# Stepwise substitutions in a minibinder against a DUF6968 domain-containing protein

The target is a DUF6968 domain-containing protein from unclassified Acidobacteriota.

Target sequence: MGQAVRPTTGMTEFVCVRPDGERVAVTVAIGHPYPTSGGDWACPVEITRLHGRILDIHGIDSLQALCLATRLAGTLLRAFVADGGRILDPRTGNDVPLDGYFELAPAAGKRVKARRRRS

Starting binder sequence: MKKIKVFTAKTEEELRKAVEEVLKEKPGLPVEIYIAESPKGEISHIILEDEDGNEYVFIQLAEQ

A model of the two together, with the target as the first chain:
């Protein structure tokens, strides 16, 4: 049994373009971690109009549950791109750089020659 | 280029069957298996990684 995903700990909206060109308005939503009756913690996660609501992600404590839920969301978005999809910022229409979105990256500004990106 | 394939399931049985089918179609054995299981035995997702670093992500969807 899961908890509602809203109110969220964090959320964002993307325009996802499928390989066939179909554009889909997608919300990625991470709920609040909560203690379960099983003695651990769980975190709701939803990626609307792609995967939808996934069973809540469990962790040993609230931080781990949150981190694991966020990691899964990032993995699923990377998979969408790897399958030929595009993820766009709805405000600018530019591709969202997922490597920078889910990893430490230089702030907007000059690019530094360092191995900060994961490939 | 590393690949990430996603499979969805509505039940644990569908989830396990999807994993079995991938394992039958991939002659290489997975080098790593991760199973995200709750204390009560619910499995939210399974991730397989093969020797080339490709990931196979199987997620169980919540009831709507």
């Amino acid at each position: 049994m899961g908890q509602a995903v809203r109110p969220t700990t964090g959320m964002t909206e993307f325009v996802c373009v499928r390989p066939d060109g179909e554009r889909v308005a997608v919300t990625v939503a991470i709920g609040h971690p909560y203690p379960t009756s099983g003695g651990d913690w769980a975190c709701p996660v939803e990626i609307t109009r792609l995967h939808g609501r996934i069973l809540d992600i469990h962790g040993i404590d609230s931080l781990q549950a949150l981190c694991l839920a966020t990691r899964l969301a990032g993995t699923l978005l990377r998979a969408f791109v790897a399958d030929g999809g595009r993820i766009l910022d709805p405000r600018t229409g530019n591709d969202v750089p997922l490597d920078g979105y889910f990893e430490l990256a230089p702030a907007a500004g000059k690019r530094v020659k360092a191995r900060r990106r994961r490939s | 280029m590393k690949k990430i394939k996603v499979f969805t399931a509505k039940t644990e049985e569908e989830l396990r069957k999807a994993v079995e089918e991938v394992l039958k179609e991939k002659p290489g054995l997975p080098v790593e298996i991760y199973i995200a299981e709750s204390p009560k035995g619910e499995i939210s997702h399974i991730i397989l990684e093969d020797e080339d670093g490709n990931e196979y992500v199987f997620i169980q969807l919540a009831e709507q």

All structures and changes in binding described here are computational predictions, and none has been checked by experiment.

## Step 1. A to Y at position 62

Binder A62 lies in a loop, where it forms a backbone hydrogen bond with target R53 and rests against target R53 and L55. With tyrosine here, the design is expected to be a weaker binder, and the starting design remains the running best.

Y62 keeps these contacts and adds target I54, but the binder shifts. Among other changes, it gains a salt bridge to target R78 and loses contacts with target H58 and S37. The large ring probably cannot fit without moving the rest of the interface.

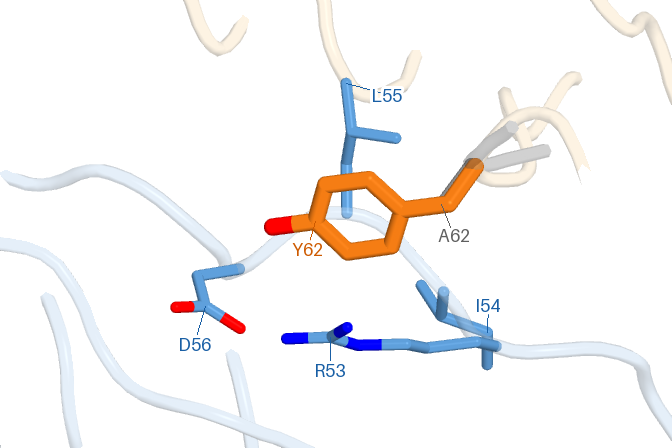
A to Y at position 62, with the old binder laid onto the new pose, the old side chain in gray, the new one in orange and target R53, I54, L55 and D56 in blue. These views use one predicted model apiece and draw its polar contacts as dashes; the text follows the consensus of the predictions, so the two can differ.

## Step 2. E to Y at position 55

Binder E55, on strand 4, only grazes T75 and R78 of the target. The substitution is predicted to be harmful and is dropped. The variant cannot be placed reliably on the target, so its contacts are unknown. A negative charge near target R78 may be useful even without close contact.

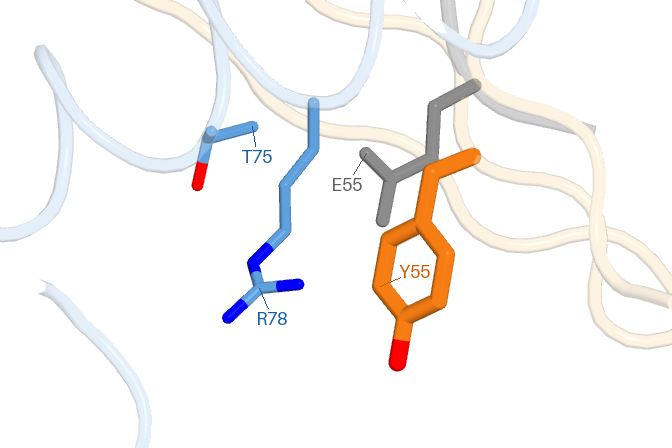
E to Y at position 55, with target T75 and R78.

## Step 3. H to L at position 45 and E to S at position 51

On strand 3, binder H45 lies against target I57 and L72, while binder E51, in a loop, has no lasting contact. Predicted affinity is lower, and neither substitution is kept. No dependable bound structure emerges. Loss of the ring at position 45 is a plausible cause, but the two effects cannot be separated.

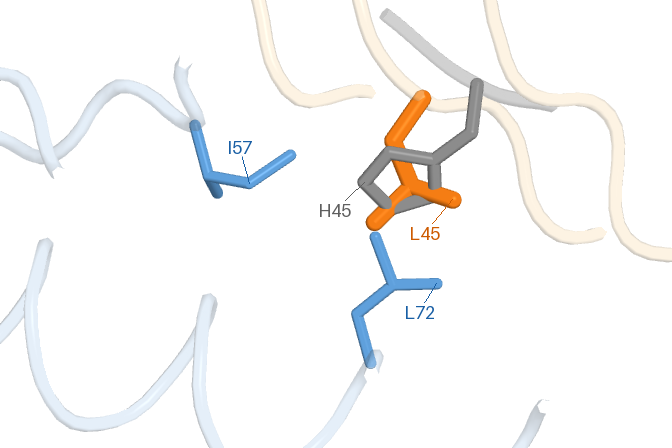
H to L at position 45, with target I57 and L72.

## Step 4. A to Q at position 62

Binder A62 contacts target R53 and L55 and pairs with the R53 backbone. Glutamine is predicted to be harmless but no improvement, so alanine stays.

Q62 preserves these contacts, touches target I54, and hydrogen bonds to the I54 backbone and to target D56. The new bonds may only repay the cost of taking polar groups out of water.

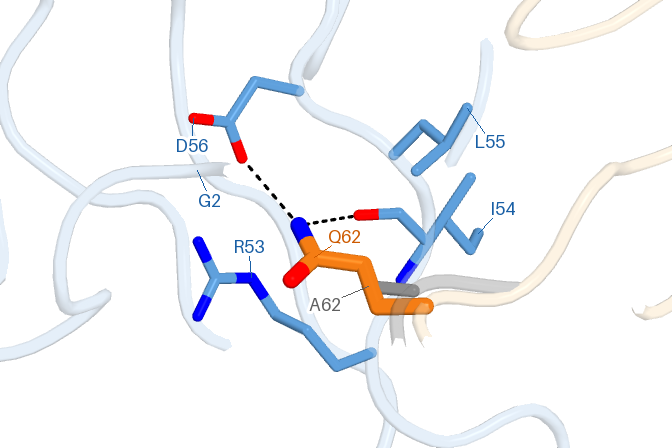
A to Q at position 62, with target R53, I54, L55 and D56.

## Step 5. A to N at position 36

Binder A36, on strand 2, makes no consistent contact with the target. The asparagine variant is expected to be a much stronger binder and becomes the running best.

N36 sits against target I57 and H58 and hydrogen bonds to the H58 backbone. Nearby, binder P39 gains contact with target G38, while binder K40 loses its hydrogen bond to target S37. A short amide appears to have the right reach to fill unused space and meet the backbone of this target strand.

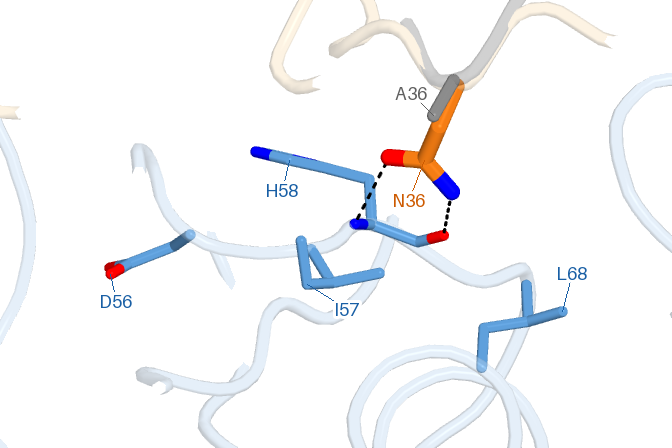
A to N at position 36, with the old binder laid onto the new pose and target D56, I57, H58 and L68.

## Step 6. E to W at position 32 and E to S at position 55

Binder E32, on strand 2, has no regular target partner, and binder E55 just brushes target T75. Together the substitutions lower predicted affinity, and both are discarded. Neither new residue engages the target, so contacts explain little. Removing two negative charges may reduce attraction to the target's arginines.

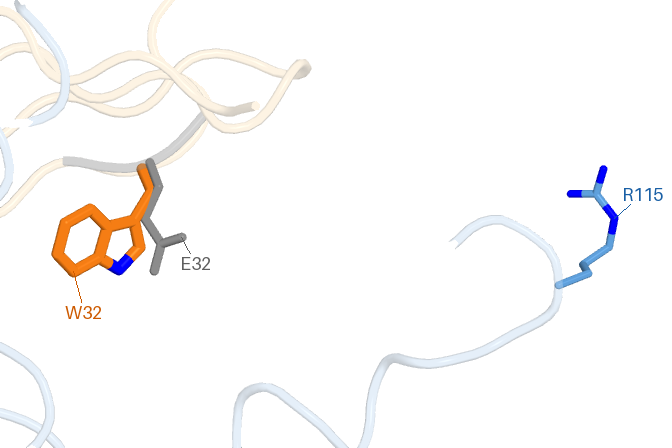
E to W at position 32, with target R115.

## Step 7. Y to E at position 34

Binder Y34, on strand 2, makes only glancing contact with target L68. Predicted affinity is essentially unchanged, and the running best keeps tyrosine.

E34 forms a salt bridge with target R71. Binder E55 also pairs with target R78, and binder E42 and S44 gain interactions with target L55. The contacts do not explain why these additions bring no net gain.

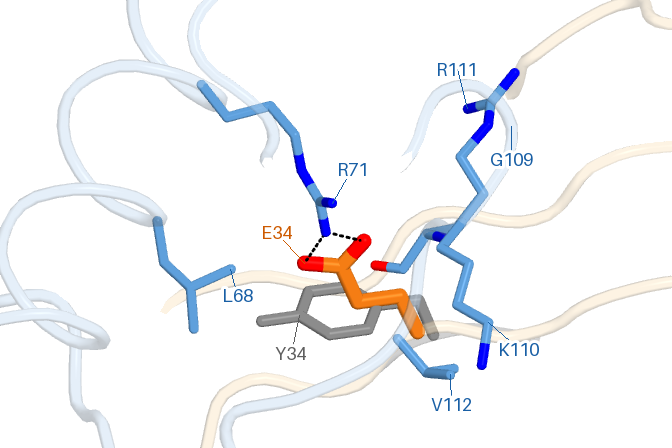
Y to E at position 34, with target residues including L68 and R71.

## Step 8. Y to P at position 34 and N to P at position 36

On strand 2, binder Y34 skims target L68, while binder N36 contacts target I57 and H58 and bonds to the H58 backbone. The pair is predicted to be very harmful and is rejected.

Neither proline holds a target contact, and the binder shifts, bringing its I59 against target L72. Proline lacks a backbone NH and fits poorly within strands, so distortion of strand 2 probably compounds the loss of the N36 interactions.

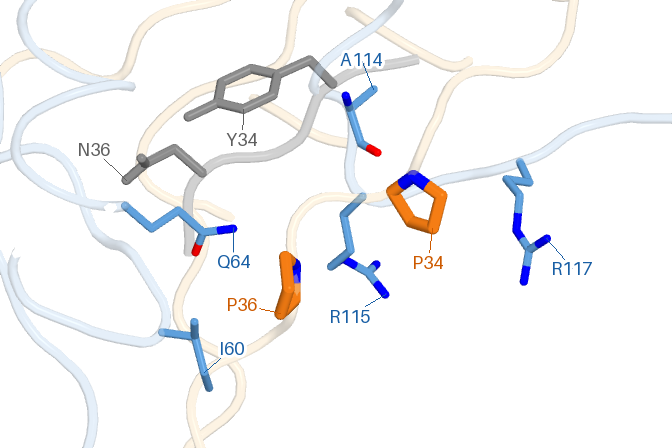
Y to P at position 34 and N to P at position 36, with the old binder laid onto the new pose and target I60, Q64, A114, R115 and R117.

## Step 9. E to N at position 32 and H to Y at position 45

Binder E32 has no persistent contact, whereas binder H45 meets target I57 and L72. Predicted affinity is higher, and both substitutions enter the running best.

N32 still has no regular partner, and Y45 touches the same residues as histidine. Elsewhere, binder E42 reaches target L55, binder S44 bonds to the backbone of target D56, and binder I59 meets target L72. The larger ring may cover this hydrophobic patch better, although neither substitution is tested alone.

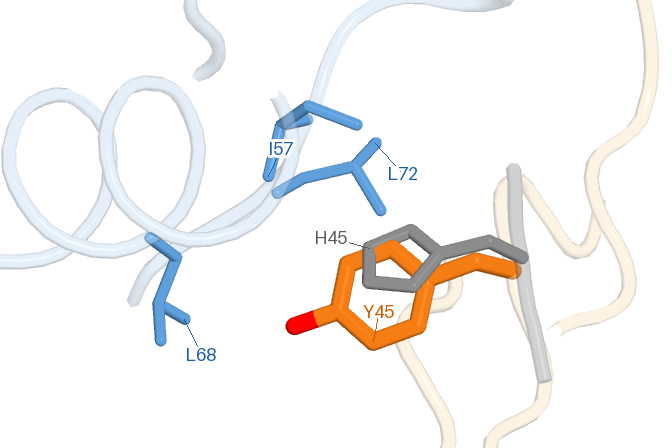
H to Y at position 45, with target I57, L68 and L72.

## Step 10. A to V at position 62

Binder A62 still has its backbone bond to target R53 and its contacts with R53 and L55. The valine variant is expected to bind about as well and is not adopted. V62 makes the same contacts, and binder L61 now touches target I54. This position seems to contribute mainly through its backbone, tolerating moderate side chains but not the bulk of tyrosine.

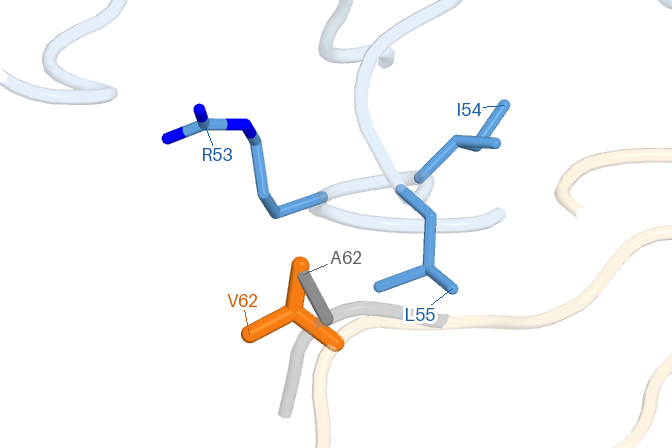
A to V at position 62, with target R53, I54 and L55.

## Step 11. K to L at position 40

In the running best, binder K40 is a loop residue with no stable target contact. Predicted affinity is far lower with leucine, so lysine is retained. L40 has no stable contact either, and the interface offers no direct explanation. The loop may need a charged or water-compatible residue to keep its shape.

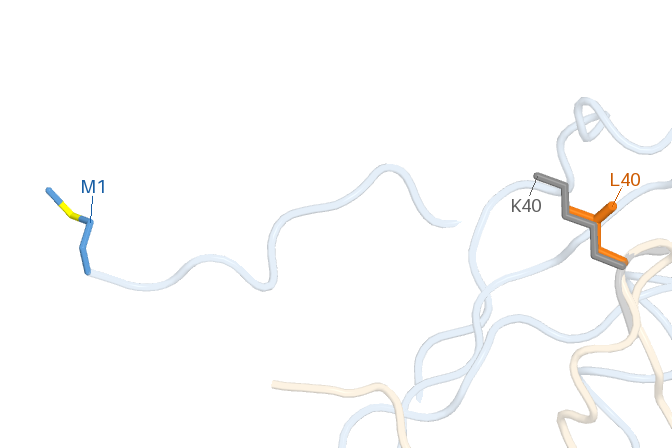
K to L at position 40, with target M1.

## Step 12. T to S at position 8 and P to G at position 27

Binder T8, on strand 1, lightly touches target H51, and binder P27, in a loop, has no sustained contact. The substitutions are predicted to be harmless, and the running best is unchanged. Neither new residue engages the target, which suggests that the original side chains add little to binding.

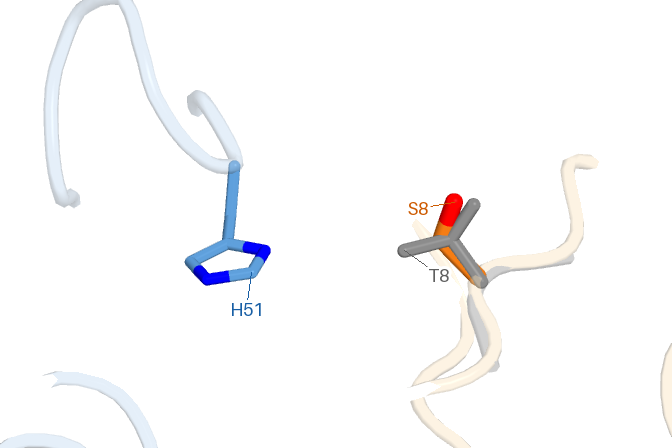
T to S at position 8, with target H51.

## Step 13. N to L at position 36

Binder N36 rests on target I57 and H58 and hydrogen bonds to the H58 backbone. The leucine variant is expected to be a much weaker binder and is set aside.

L36 contacts target L68 instead. Binder S44 moves from target L55 and D56 to I57 and H58, binder E42 leaves target L55, and binder K40 regains its bond to target S37. Leucine is close to asparagine in size but has no polar group, so polarity probably matters here.

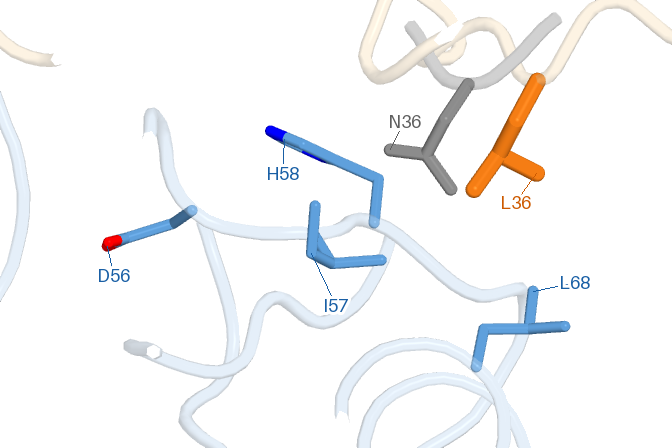
N to L at position 36, with target D56, I57, H58 and L68.

## Step 14. S to M at position 44 and I to L at position 59

Binder S44, on strand 3, touches target L55 and bonds to the backbone of target D56. Binder I59, on strand 4, nestles among target H51, I54, L72 and L76. The combination is predicted to be harmful and is not carried forward.

L59 keeps the same partners. M44 contacts target L55 and H58 but lacks the hydrogen bond, and binder N36 loses contact with target I57. Methionine may crowd this region, though the altered branching at position 59 could also contribute.

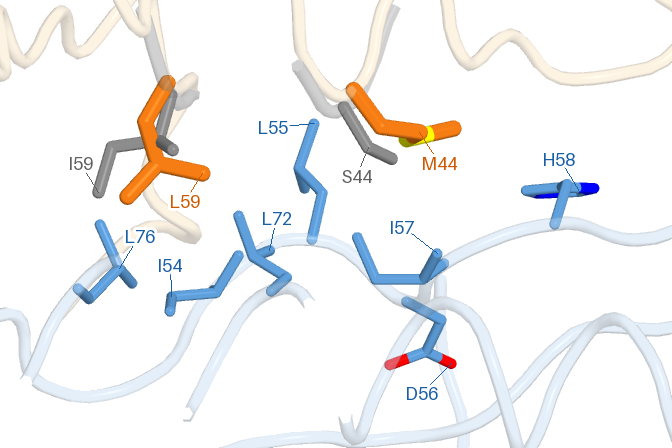
S to M at position 44 and I to L at position 59, with target I54 through H58, L72 and L76.

## Step 15. Y to E at position 34

In the running best, binder Y34 has no consistent target contact. Glutamate is predicted to be helpful, and this variant becomes the running best.

E34 forms a salt bridge with R71 on the target helix, as it does in step 7, where predicted affinity does not move. The binder now carries N32 and Y45. Removal of the neighboring negative charge at position 32 may favor E34, or tyrosine may simply have less to lose in this setting.

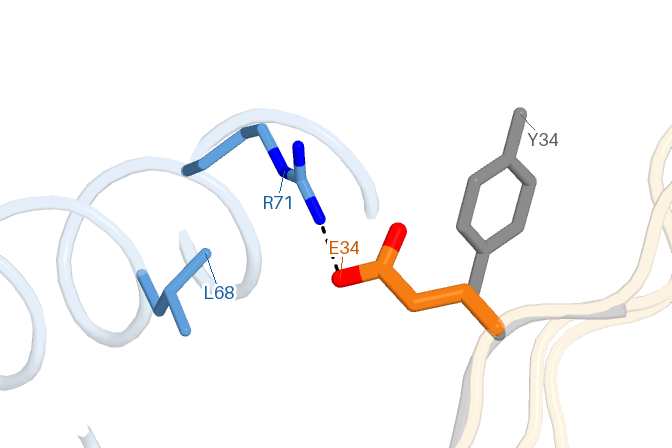
Y to E at position 34, with target L68 and R71.

## Step 16. T to R at position 8

Binder T8 is in marginal contact with target H51. Arginine leaves predicted affinity about level, and threonine stays. R8 lies against target H51 and hydrogen bonds to it, but the cost of ordering a long, flexible side chain may cancel the benefit.

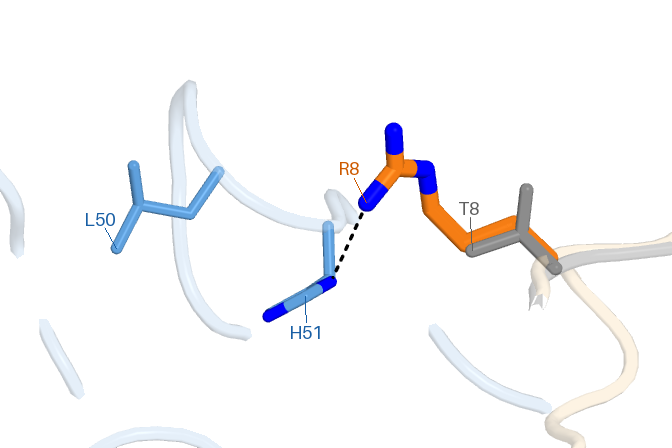
T to R at position 8, with target L50 and H51.

## Step 17. E to K at position 55 and Q to P at position 60

On strand 4, binder E55 grazes target T75 and R78, while binder Q60 lies against target L55 and pairs with it backbone to backbone. The variant is expected to be a weaker binder and is dropped.

K55 has no lasting contact, and P60 only brushes target R53 and L55, without the backbone bond. Proline probably interrupts the strand pairing, and lysine may be repelled by target R78. Either could account for the result.

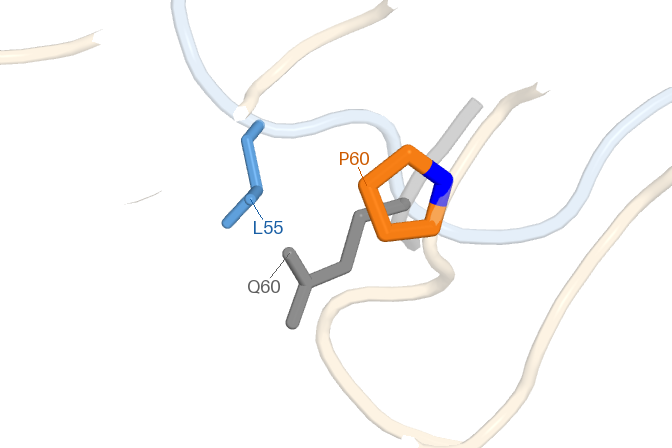
Q to P at position 60, with target L55.

## Step 18. N to Q at position 36

Binder N36 contacts target I57 and H58 and bonds to the H58 backbone. Predicted affinity is lower with glutamine, so asparagine is kept. Q36 reproduces these interactions, but binder I59 loses contact with target L72. The extra methylene may preserve the hydrogen bond at the expense of fit elsewhere.

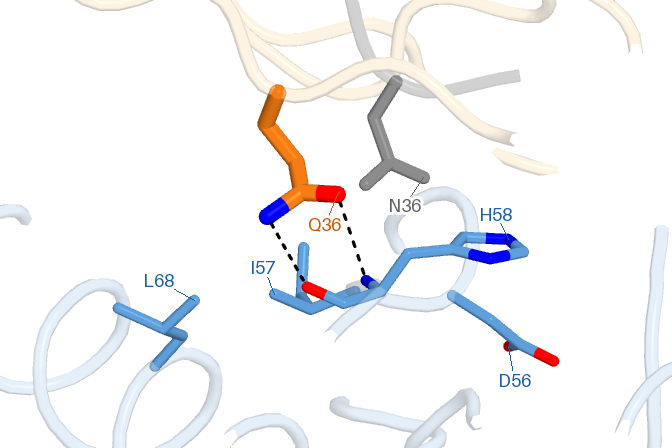
N to Q at position 36, with target D56, I57, H58 and L68.

## The best design and what the target favors

The best design overall comes from step 15 and carries E to N at position 32, Y to E at position 34, A to N at position 36 and H to Y at position 45. It is expected to be a much stronger binder than the starting design, and its interface is modelled with confidence.

Final binder sequence: MKKIKVFTAKTEEELRKAVEEVLKEKPGLPVNIEINESPKGEISYIILEDEDGNEYVFIQLAEQ

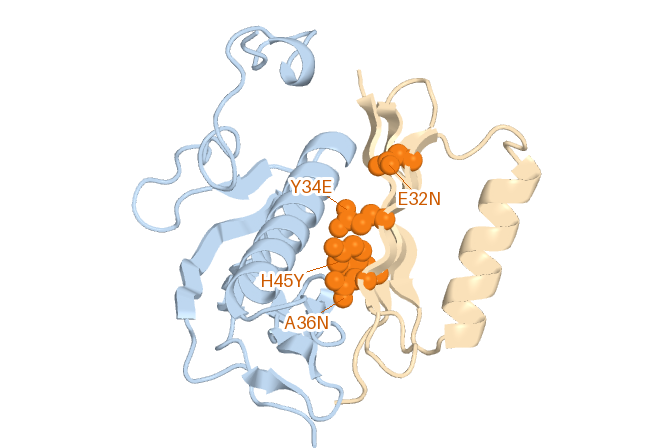
The whole final complex, with the target in pale blue, the binder in pale orange and the side chains that differ from the start as orange spheres.

The predictions favor a binder that hydrogen bonds to the target backbone between R53 and H58. Binder Q60 and A62 do so through their own backbones, with S44 and N36 bonding farther along. Position 36 shows the clearest preference, for a short amide: asparagine outperforms alanine, leucine and glutamine.

They also favor covering the adjacent hydrophobic surface. Binder I59 lies among target H51, I54, L72 and L76, and an aromatic residue at binder position 45 appears to suit target I57 and L72, although the tyrosine gain is seen only together with N32. In that setting, glutamate at binder position 34 is favored opposite target R71. Binder I4 and V6 on the target helix, S38, P39 and E42 in a binder loop, and the salt bridge from binder E49 to target K113 complete the interface but are not varied.

The predictions argue against proline in the binder's interface strands, a bulky ring at position 62, leucine in place of K40 and replacement of E55. Less certainly, they disfavor a long hydrophobic side chain at position 44. Extra contacts at binder positions 8 and 62 bring no predicted gain, so small residues suffice there.